Researcher: The target is a GyrI-like domain-containing protein from Bacillota, possibly one domain of it, and the binder is a nanobody.

Target sequence: MEIIEKDGFKVVGIQVVADWQGLHKEMPDTWKVFKQRVHEINHRVRDKMMDISLQYEAELYTQIICVEVEADNEVPEGMVTCLIPKQKYIHYYHEGSLQEIAQSFSKMYRWADEHKYKTDQFKIDYGYVQNGSEEGHDLYVRAK

Starting nanobody: EVQLVESGGGLVQAGGSLRLSCVASGIKLGGNPMAWYRQPPGNERDWVATIVGGFTEYADSVKGRFTVSRDNAKNTLYLQMNSLEPEDTATYYCWDEFRQIWGQGTLVTVSS

Structure prediction before any mutation:
């Protein structure tokens, strides 16, 4: 676990708004659609994709399955763009299964409490590749 | 207002069992990450157990003796504590990870 600061960046992707059960139901199909459509996104900084938890409000999660872009001149139909500001994170490299990522985030929040860092619901799960062959994921939890 | 309220604490003899409850109000627990922590008298708060969706994880000191579970119909998180030891004496708190809120705690005292 480490504290880092990341510069601001822009993303383009597909937004999902759902409760916890709805996320588990909708996210697999949304990932399938996004992987099929990511070639429509111009000016991608990298090919690796990510899942960002943007907010939790009124018992609904707002997620974006996305890729980093240099510019946002054209946003494909059914996609959105978002600016992520320069901010601090707790960082953890996750090497386990995808099913264990939520457990890794819980360990990051536990580590933050032990070390007296303030956090919130904003988090990044980075490292998805087209064929699912990624070795691991870089996980980020916003620190204040 | 969103609240977590723990109950089920009390005095129990070593080797006994106790079940703690954490009832959520103003929110639905769902599959949200939840945890139990404990604070022994005069010491810092220690992690005990976590539940995330269907996954559970335990501190080494309680593995095999404690079980965390959740009943979404009752909007309640449970901690079943078996084979209690005097070292388990603490105030037990539930923690909602996504909302970053604590309950007020319930005292468990294990006598030798």
């Amino acid at each position: 676990m480490e504290i880092i600061e990341k510069d601001g960046f822009k993303v383009v992707g597909i937004q999902v708004v759902a409760d916890w059960q709805g996320l588990h139901k909708e996210m697999p199909d949304t990932w399938k659609v996004f992987k099929q459509r990511v070639h429509e996104i111009n000016h991608r900084v990298r090919d690796k994709m990510m899942d960002i938890s943007l907010q939790y409000e009124a018992e609904l999660y707002t997620q974006i399955i996305c890729v980093e872009v240099e510019a946002d001149n054209e946003v494909p139909e059914g996609m959105v763009t978002c600016l992520i500001p320069k901010q601090k994170y707790i960082h953890y490299y996750h090497e386990g299964s995808l099913q264990e990522i939520a457990q890794s985030f819980s360990k990051m929040y536990r580590w933050a409490d032990e070390h007296k860092y303030k956090t919130d619901q904003f988090k990044i799960d980075y490292g998805y590749v087209q064929n699912g062959s990624e070795e691991g994921h870089d996980l980020y939890v916003r620190a204040k | 207002e969103v609240q977590l309220v723990e109950s089920g604490g009390g005095l129990v003899q070593a080797g006994g069992s106790l079940r703690l409850s954490c009832v959520a109000s103003g929110i639905k627990l769902g599959g949200n990450p939840m945890a139990w922590y404990r604070q022994p008298p005069g010491n810092e708060r220690d992690w005990v157990a976590t539940i995330v969706g269907g996954f559970t994880e335990y501190a080494d000191s309680v593995k095999g003796r404690f079980t965390v579970s959740r009943d979404n119909a009752k909007n309640t998180l449970y901690l079943q504590m078996n084979s209690l030891e005097p070292e388990d004496t603490a105030t037990y708190y539930c923690w909602d990870e996504f909302r970053q809120i604590w309950g007020q705690g319930t005292l468990v005292t294990v006598s030798s």

What is the site like?

Modeller: Target helices supply W20 and a stretch from A102 to D113, strands add Y56, Y61 and K123, and loops contribute E59, K116 and T119 to Q121. Numbering is sequential along each chain, without an antibody scheme. None of these binders has been made or assayed; structures and outcomes alike are predictions.

Researcher: The starting nanobody has no reliable pose. What do N32E in CDR1 and F98H in CDR3 do?

Modeller: Predicted affinity rises sharply, making this the template, the best design so far, on which further swaps are made. Both new residues rest against target W20, and H98 also packs with and hydrogen-bonds to target Y61. That bond, unavailable to phenylalanine, may help position the loop, but neither swap is isolated.

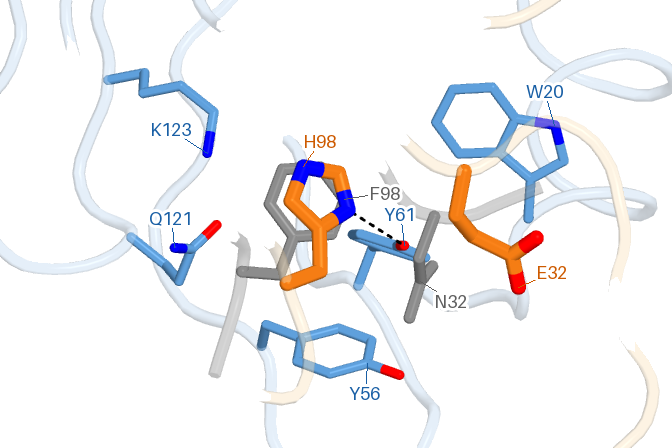
F98H and N32E near target W20 and Y61, with old side chains gray, new ones orange and target residues blue. In every panel, a dashed line is a polar contact in that particular model; the text goes by what most predictions agree on, which may be fewer bonds.

Researcher: Binder G31 grazes target W20, and E32 lies against it. What about G31D with E32H?

Modeller: The pair is predicted to be tolerated, without gain, so the template stays. Both residues pack against W20, and H32 hydrogen-bonds to target Y61. Position 32 apparently accepts more than one chemistry.

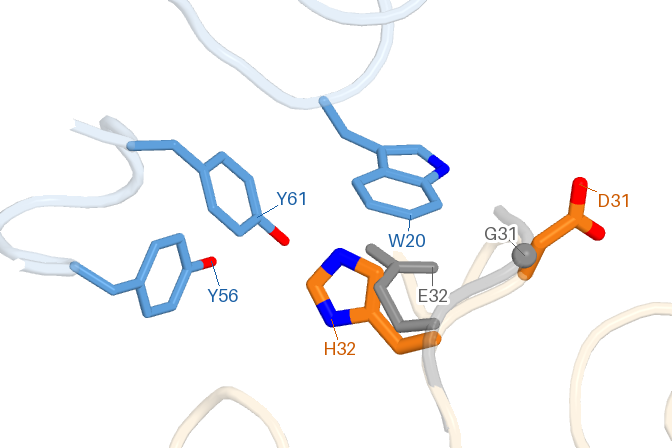
E32H and G31D beside target W20, Y56 and Y61.

Researcher: Binder F55 in CDR2 contacts target Q99 and E100, while E97 hydrogen-bonds to target S106 and leans on Y109. How do F55N and E97T fare?

Modeller: They give a far poorer predicted binder. The pose shifts: N55 meets target A102, Q103 and S106, while T97 keeps only Y109. Losing the ring, glutamate's hydrogen bond or both could be responsible.

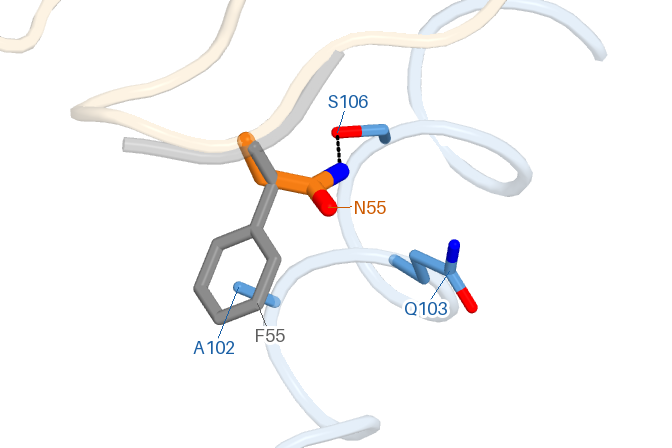
F55N near target A102, Q103 and S106, with the old binder laid onto the new pose.

Researcher: Binder E57 forms salt bridges with target K107 and R110, and H98 touches target W20 and Y61. What of E57L with H98D?

Modeller: Predicted affinity falls. L57 contacts target Q103 but cannot pair with charges. D98 hydrogen-bonds to target Y61 and Q121 but leaves W20. The new contacts probably fail to repay those lost.

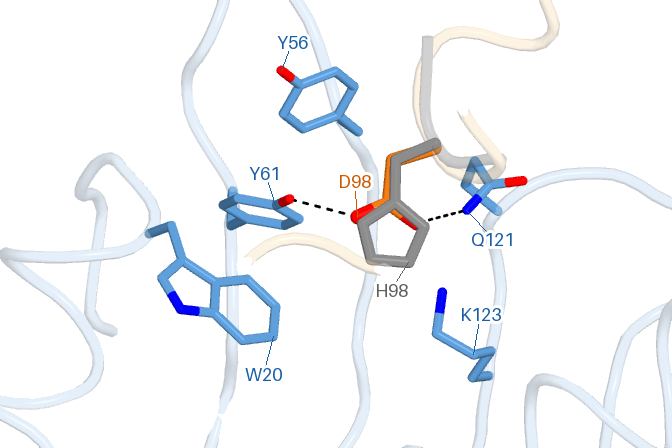
H98D among target W20, Y61 and Q121.

Researcher: Binder E97 and H98 hydrogen-bond to target S106 and Y61, respectively. And if they change through E97V and H98F?

Modeller: Predicted affinity is about level, and the template stands. V97 touches target Y109, while F98 nestles among target W20, A102, F105, Y109 and K123. Broader hydrophobic packing may offset the two missing bonds.

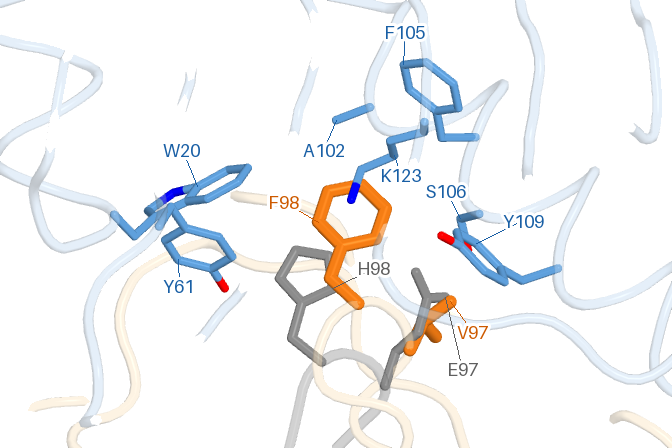
H98F and E97V with target W20, F105, S106 and Y109.

Researcher: Binder G30 brushes target W20, E32 rests on it, and V52 meets target A102 and Q103. What follows from G30N, E32D and V52N?

Modeller: The calculation strongly disfavors them. N30 gains packing against W20, but D32 and N52 hardly reach their partners. Shortening the acid or putting a polar amide beside alanine plausibly loosens the fit.

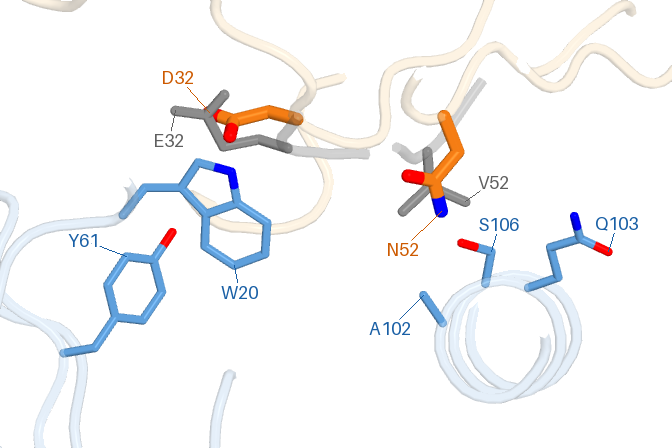
V52N and E32D near target W20, A102 and Q103.

Researcher: Binder E97 bonds to target S106, while R99 lies against target Y56 and pairs with E59. How about E97L and R99L?

Modeller: They are predicted to be very damaging, leaving no dependable pose. Leucine can supply neither polar interaction. Since valine at 97 is tolerated alongside F98, losing arginine is a reasonable but unproven suspect.

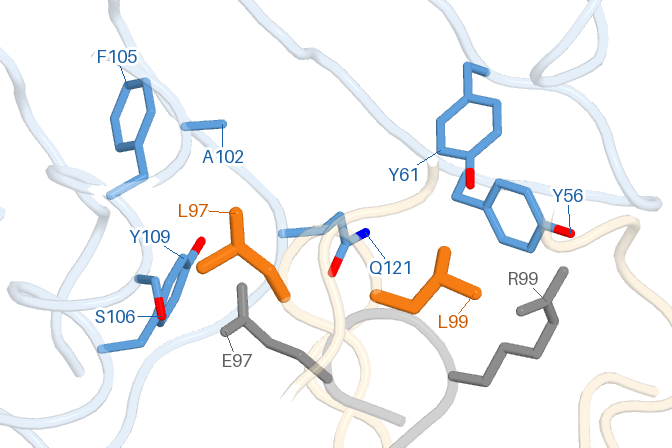
E97L and R99L with target Y56, S106 and Y109.

Researcher: Binder I27 skims target E59, F55 touches target Q99 and E100, and E57 pairs with target K107 and R110. What do I27L, F55W and E57D bring?

Modeller: A better predicted binder, which becomes the template. L27 remains peripheral. W55 packs against target Q103 and K107 and hydrogen-bonds to Q103, while D57 keeps the R110 bridge. In the binder framework, Y37 and R45 engage target D113, and E44 pairs with target K116. Tryptophan's broad ring and hydrogen-bond donor may suit this helix, though the three swaps share the credit.

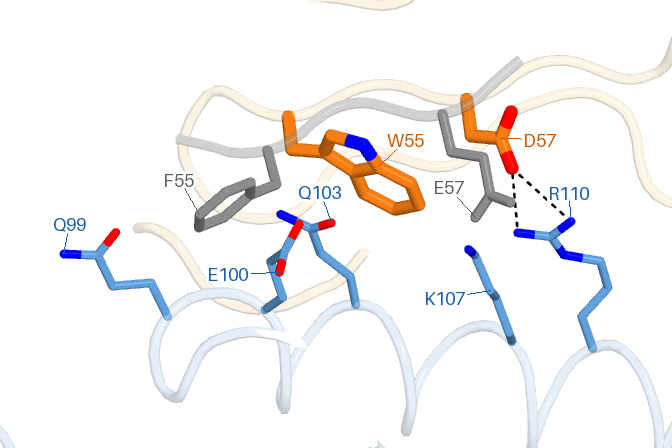
F55W and E57D beside target Q103, K107 and R110.

Researcher: Binder K28 hardly reaches target E59, and Q100 sits against target D120 and Q121. What happens with K28L and Q100K?

Modeller: Predicted affinity falls steeply. L28 has no lasting contact, K100 only grazes the target, and binder W95 loses target Y109. Despite the nearby aspartate, lysine forms no salt bridge, so the lost packing seems to go uncompensated.

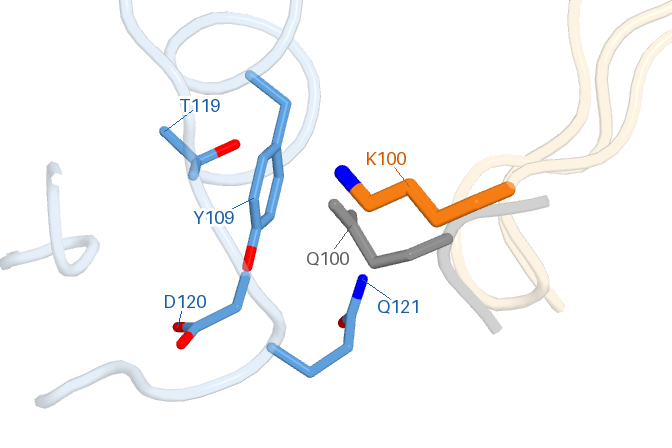
Q100K near target Y109, D120 and Q121.

Researcher: Binder L27 brushes target E59, and W95 leans on target Y109. What about L27R with W95L?

Modeller: That is expected to hurt badly. R27 merely skims target Y56 and E59, L95 loses steady contact, and binder R99 loses its salt bridge. Leucine may be too small to replace the aromatic contact with Y109.

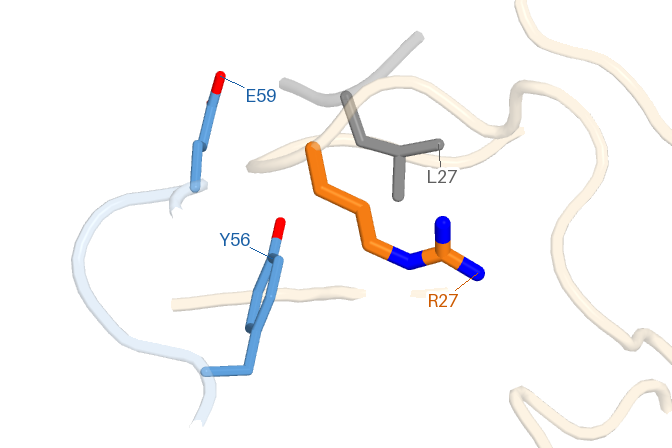
L27R beside target Y56 and E59.

Researcher: Binder G30 grazes target W20, while G54 has no regular partner. How do G30N and G54E compare?

Modeller: They are favored by the calculation, and both enter the template. N30 packs against W20 as binder H98 leaves it; E54 still has no partner. A side chain at 30 may cover the indole better, but G30N also appears in an earlier, much poorer design, so the contacts don't fully explain the gain.

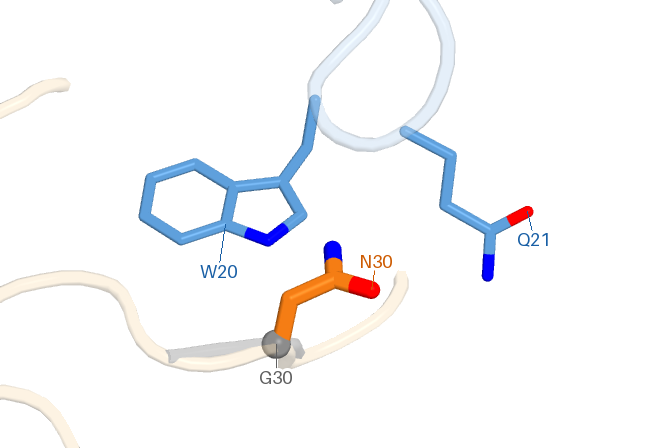
G30N beside target W20 and Q21.

Researcher: Binder H98 bonds to target Y61, and R99 to target Y56 and E59. What is the effect of H98N and R99Y?

Modeller: The design is a poorer predicted binder. N98 retains the Y61 bond and adds a backbone hydrogen bond with target Q121. Y99 rests on Y56 without arginine's hydrogen bond or salt bridge, a likely cost.

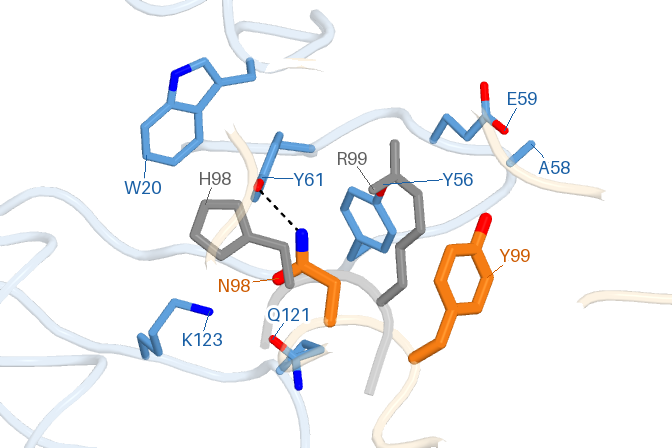
H98N and R99Y among target Y56, E59, Y61 and Q121.

Researcher: Binder E32 contacts target W20, T50 skims target S106, and D57 pairs with target R110. And E32L, T50P and D57G?

Modeller: Predicted affinity drops greatly, and no trustworthy pose emerges. Glycine cannot make the salt bridge, and proline may distort the backbone, but the causes cannot be separated.

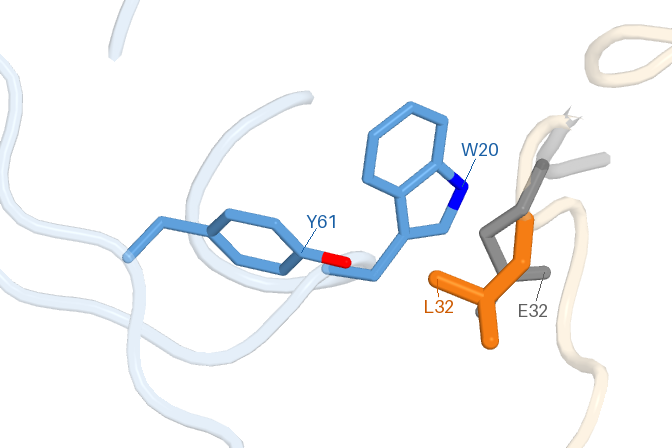
E32L with target W20 and Y61.

Researcher: Binder K28 lies at the fringe of target E59, W55 covers target Q103 and K107, and H98 bonds to target Y61. What about K28T, W55F and H98P?

Modeller: These are heavily disfavored by the calculation. T28 has no stable contact, F55 keeps only packing with Q103, and P98 trades Y61 for target Y56. Binder E32 also approaches the like-charged target E59. Lost hydrogen bonds and repulsion could both contribute.

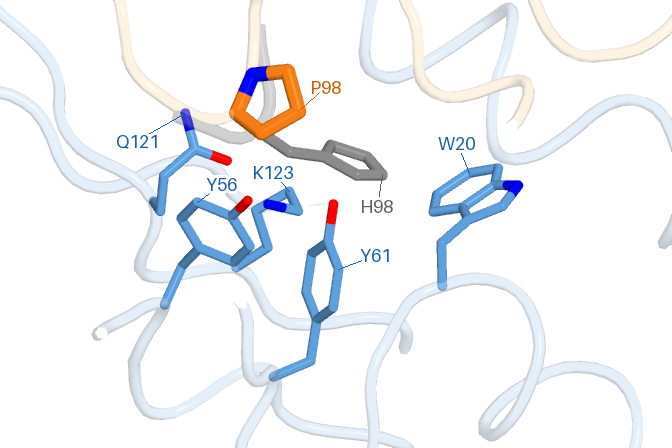
H98P near target Y56 and Y61.

Researcher: Binder W55 holds target Q103 and K107, W95 meets target Y109, and Q100 touches target D120 and Q121. What do W55Q, W95I and Q100S do?

Modeller: They are expected to hurt considerably. Q55 scarcely reaches Q103, I95 loses steady contact, and S100 hydrogen-bonds to target T119 instead. All three side chains shrink, probably sacrificing too much packing.

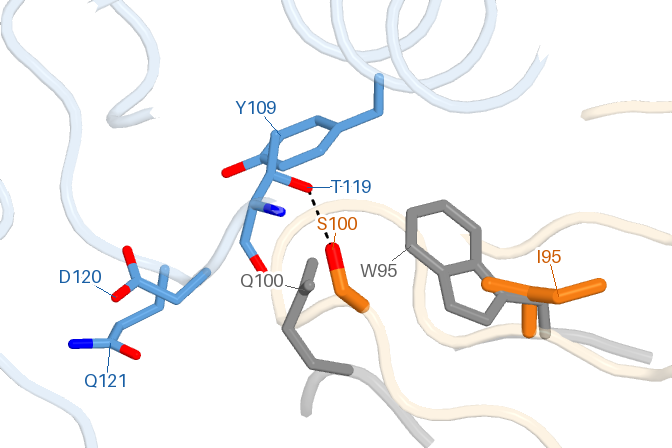
Q100S and W95I near target Y109, T119 and Q121.

Researcher: Binder E32 rests on target W20, while W55 and H98 bond to target Q103 and Y61. How do E32P, W55F and H98F fare?

Modeller: They make a much poorer predicted binder. P32 only brushes W20 and Y61, and both phenylalanines pack without hydrogen bonds. F98 meets target Y56, Y61 and K123, missing the helix contacts it has alongside V97, so its value may depend on its neighbours.

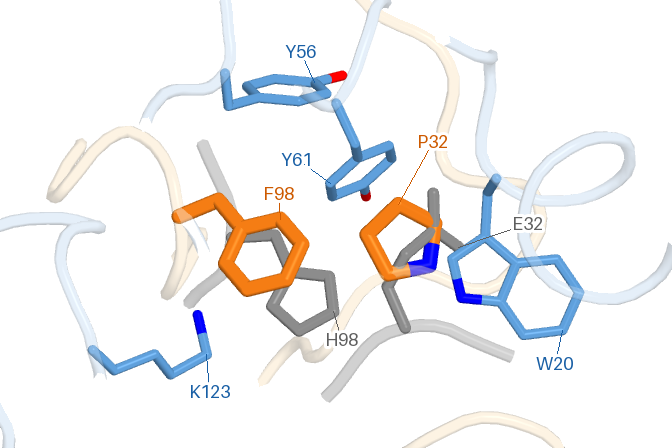
H98F and E32P among target W20, Y56, Y61 and K123.

Researcher: Binder L27 grazes target E59, and E32 contacts target W20. What about reverting them with L27I and E32N?

Modeller: Predicted affinity is essentially unchanged, and the template is kept. I27 packs against E59, and N32 hydrogen-bonds to W20. Glutamate's charge at 32 therefore seems dispensable here.

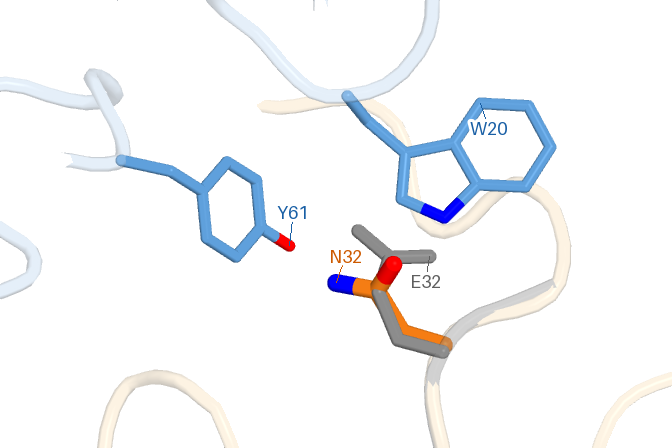
E32N beside target W20 and Y61.

Researcher: Binder E97 spans target S106 and Y109, and Q100 lies against target D120 and Q121. What comes of E97D and Q100L?

Modeller: They are predicted to be severely damaging. D97 keeps the S106 bond but loses Y109, while L100 adds Y109 to its contacts. Binder H98 loses its bond to target Y61. The shorter acid may pull CDR3 out of position, though losing glutamine's polarity could also matter.

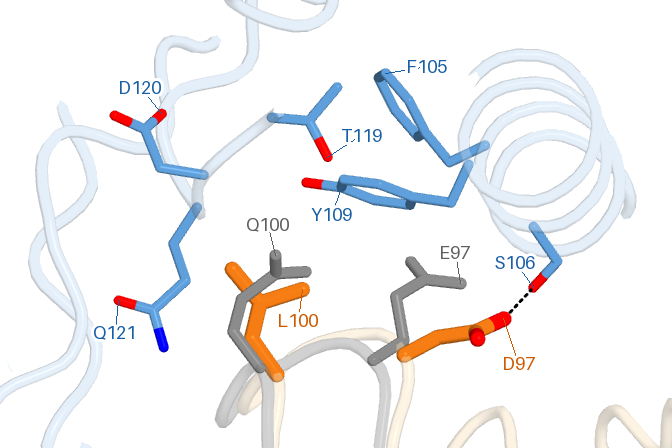
Q100L and E97D near target S106, Y109, D120 and Q121.

Researcher: Which design is best overall?

Modeller: The template carrying I27L, G30N, N32E, G54E, F55W, E57D and F98H. It is a far better predicted binder than the start, with a confidently modelled interface.

Final sequence: EVQLVESGGGLVQAGGSLRLSCVASGLKLNGEPMAWYRQPPGNERDWVATIVGEWTDYADSVKGRFTVSRDNAKNTLYLQMNSLEPEDTATYYCWDEHRQIWGQGTLVTVSS

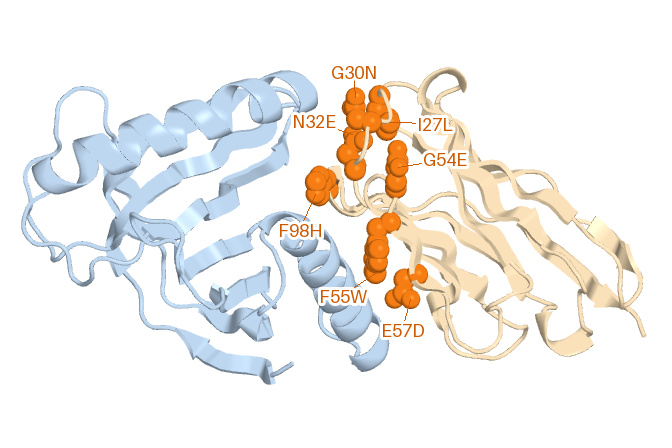
The whole final complex, with the target pale blue, the binder pale orange and side chains that differ from the start as orange spheres.

Researcher: What does this target want from a binder?

Modeller: The predictions favor aromatic packing surrounded by matched polar groups. In CDR3, that means W95 against target Y109, E97 reaching target S106 and Y109, H98 bonding to target Y61, R99 engaging target Y56 and E59, and Q100 against target D120 and Q121. The hydrophobic pair V97 and F98 is a tolerated alternative in an earlier template.

In CDR2, they favor nonpolar V52 by target A102, tryptophan at 55 over target Q103 and K107, and an acid at 57 facing target R110. In CDR1, N30 and a fairly permissive position 32 cover target W20. Framework residues Y37, E44, R45 and W47 meet the target's charged R110, D113 and K116.

Designs that shrink the tryptophans, remove the charge at 57 or 99, replace Q100 or introduce prolines are disfavored, although these swaps always come with others, so each one's share remains an inference.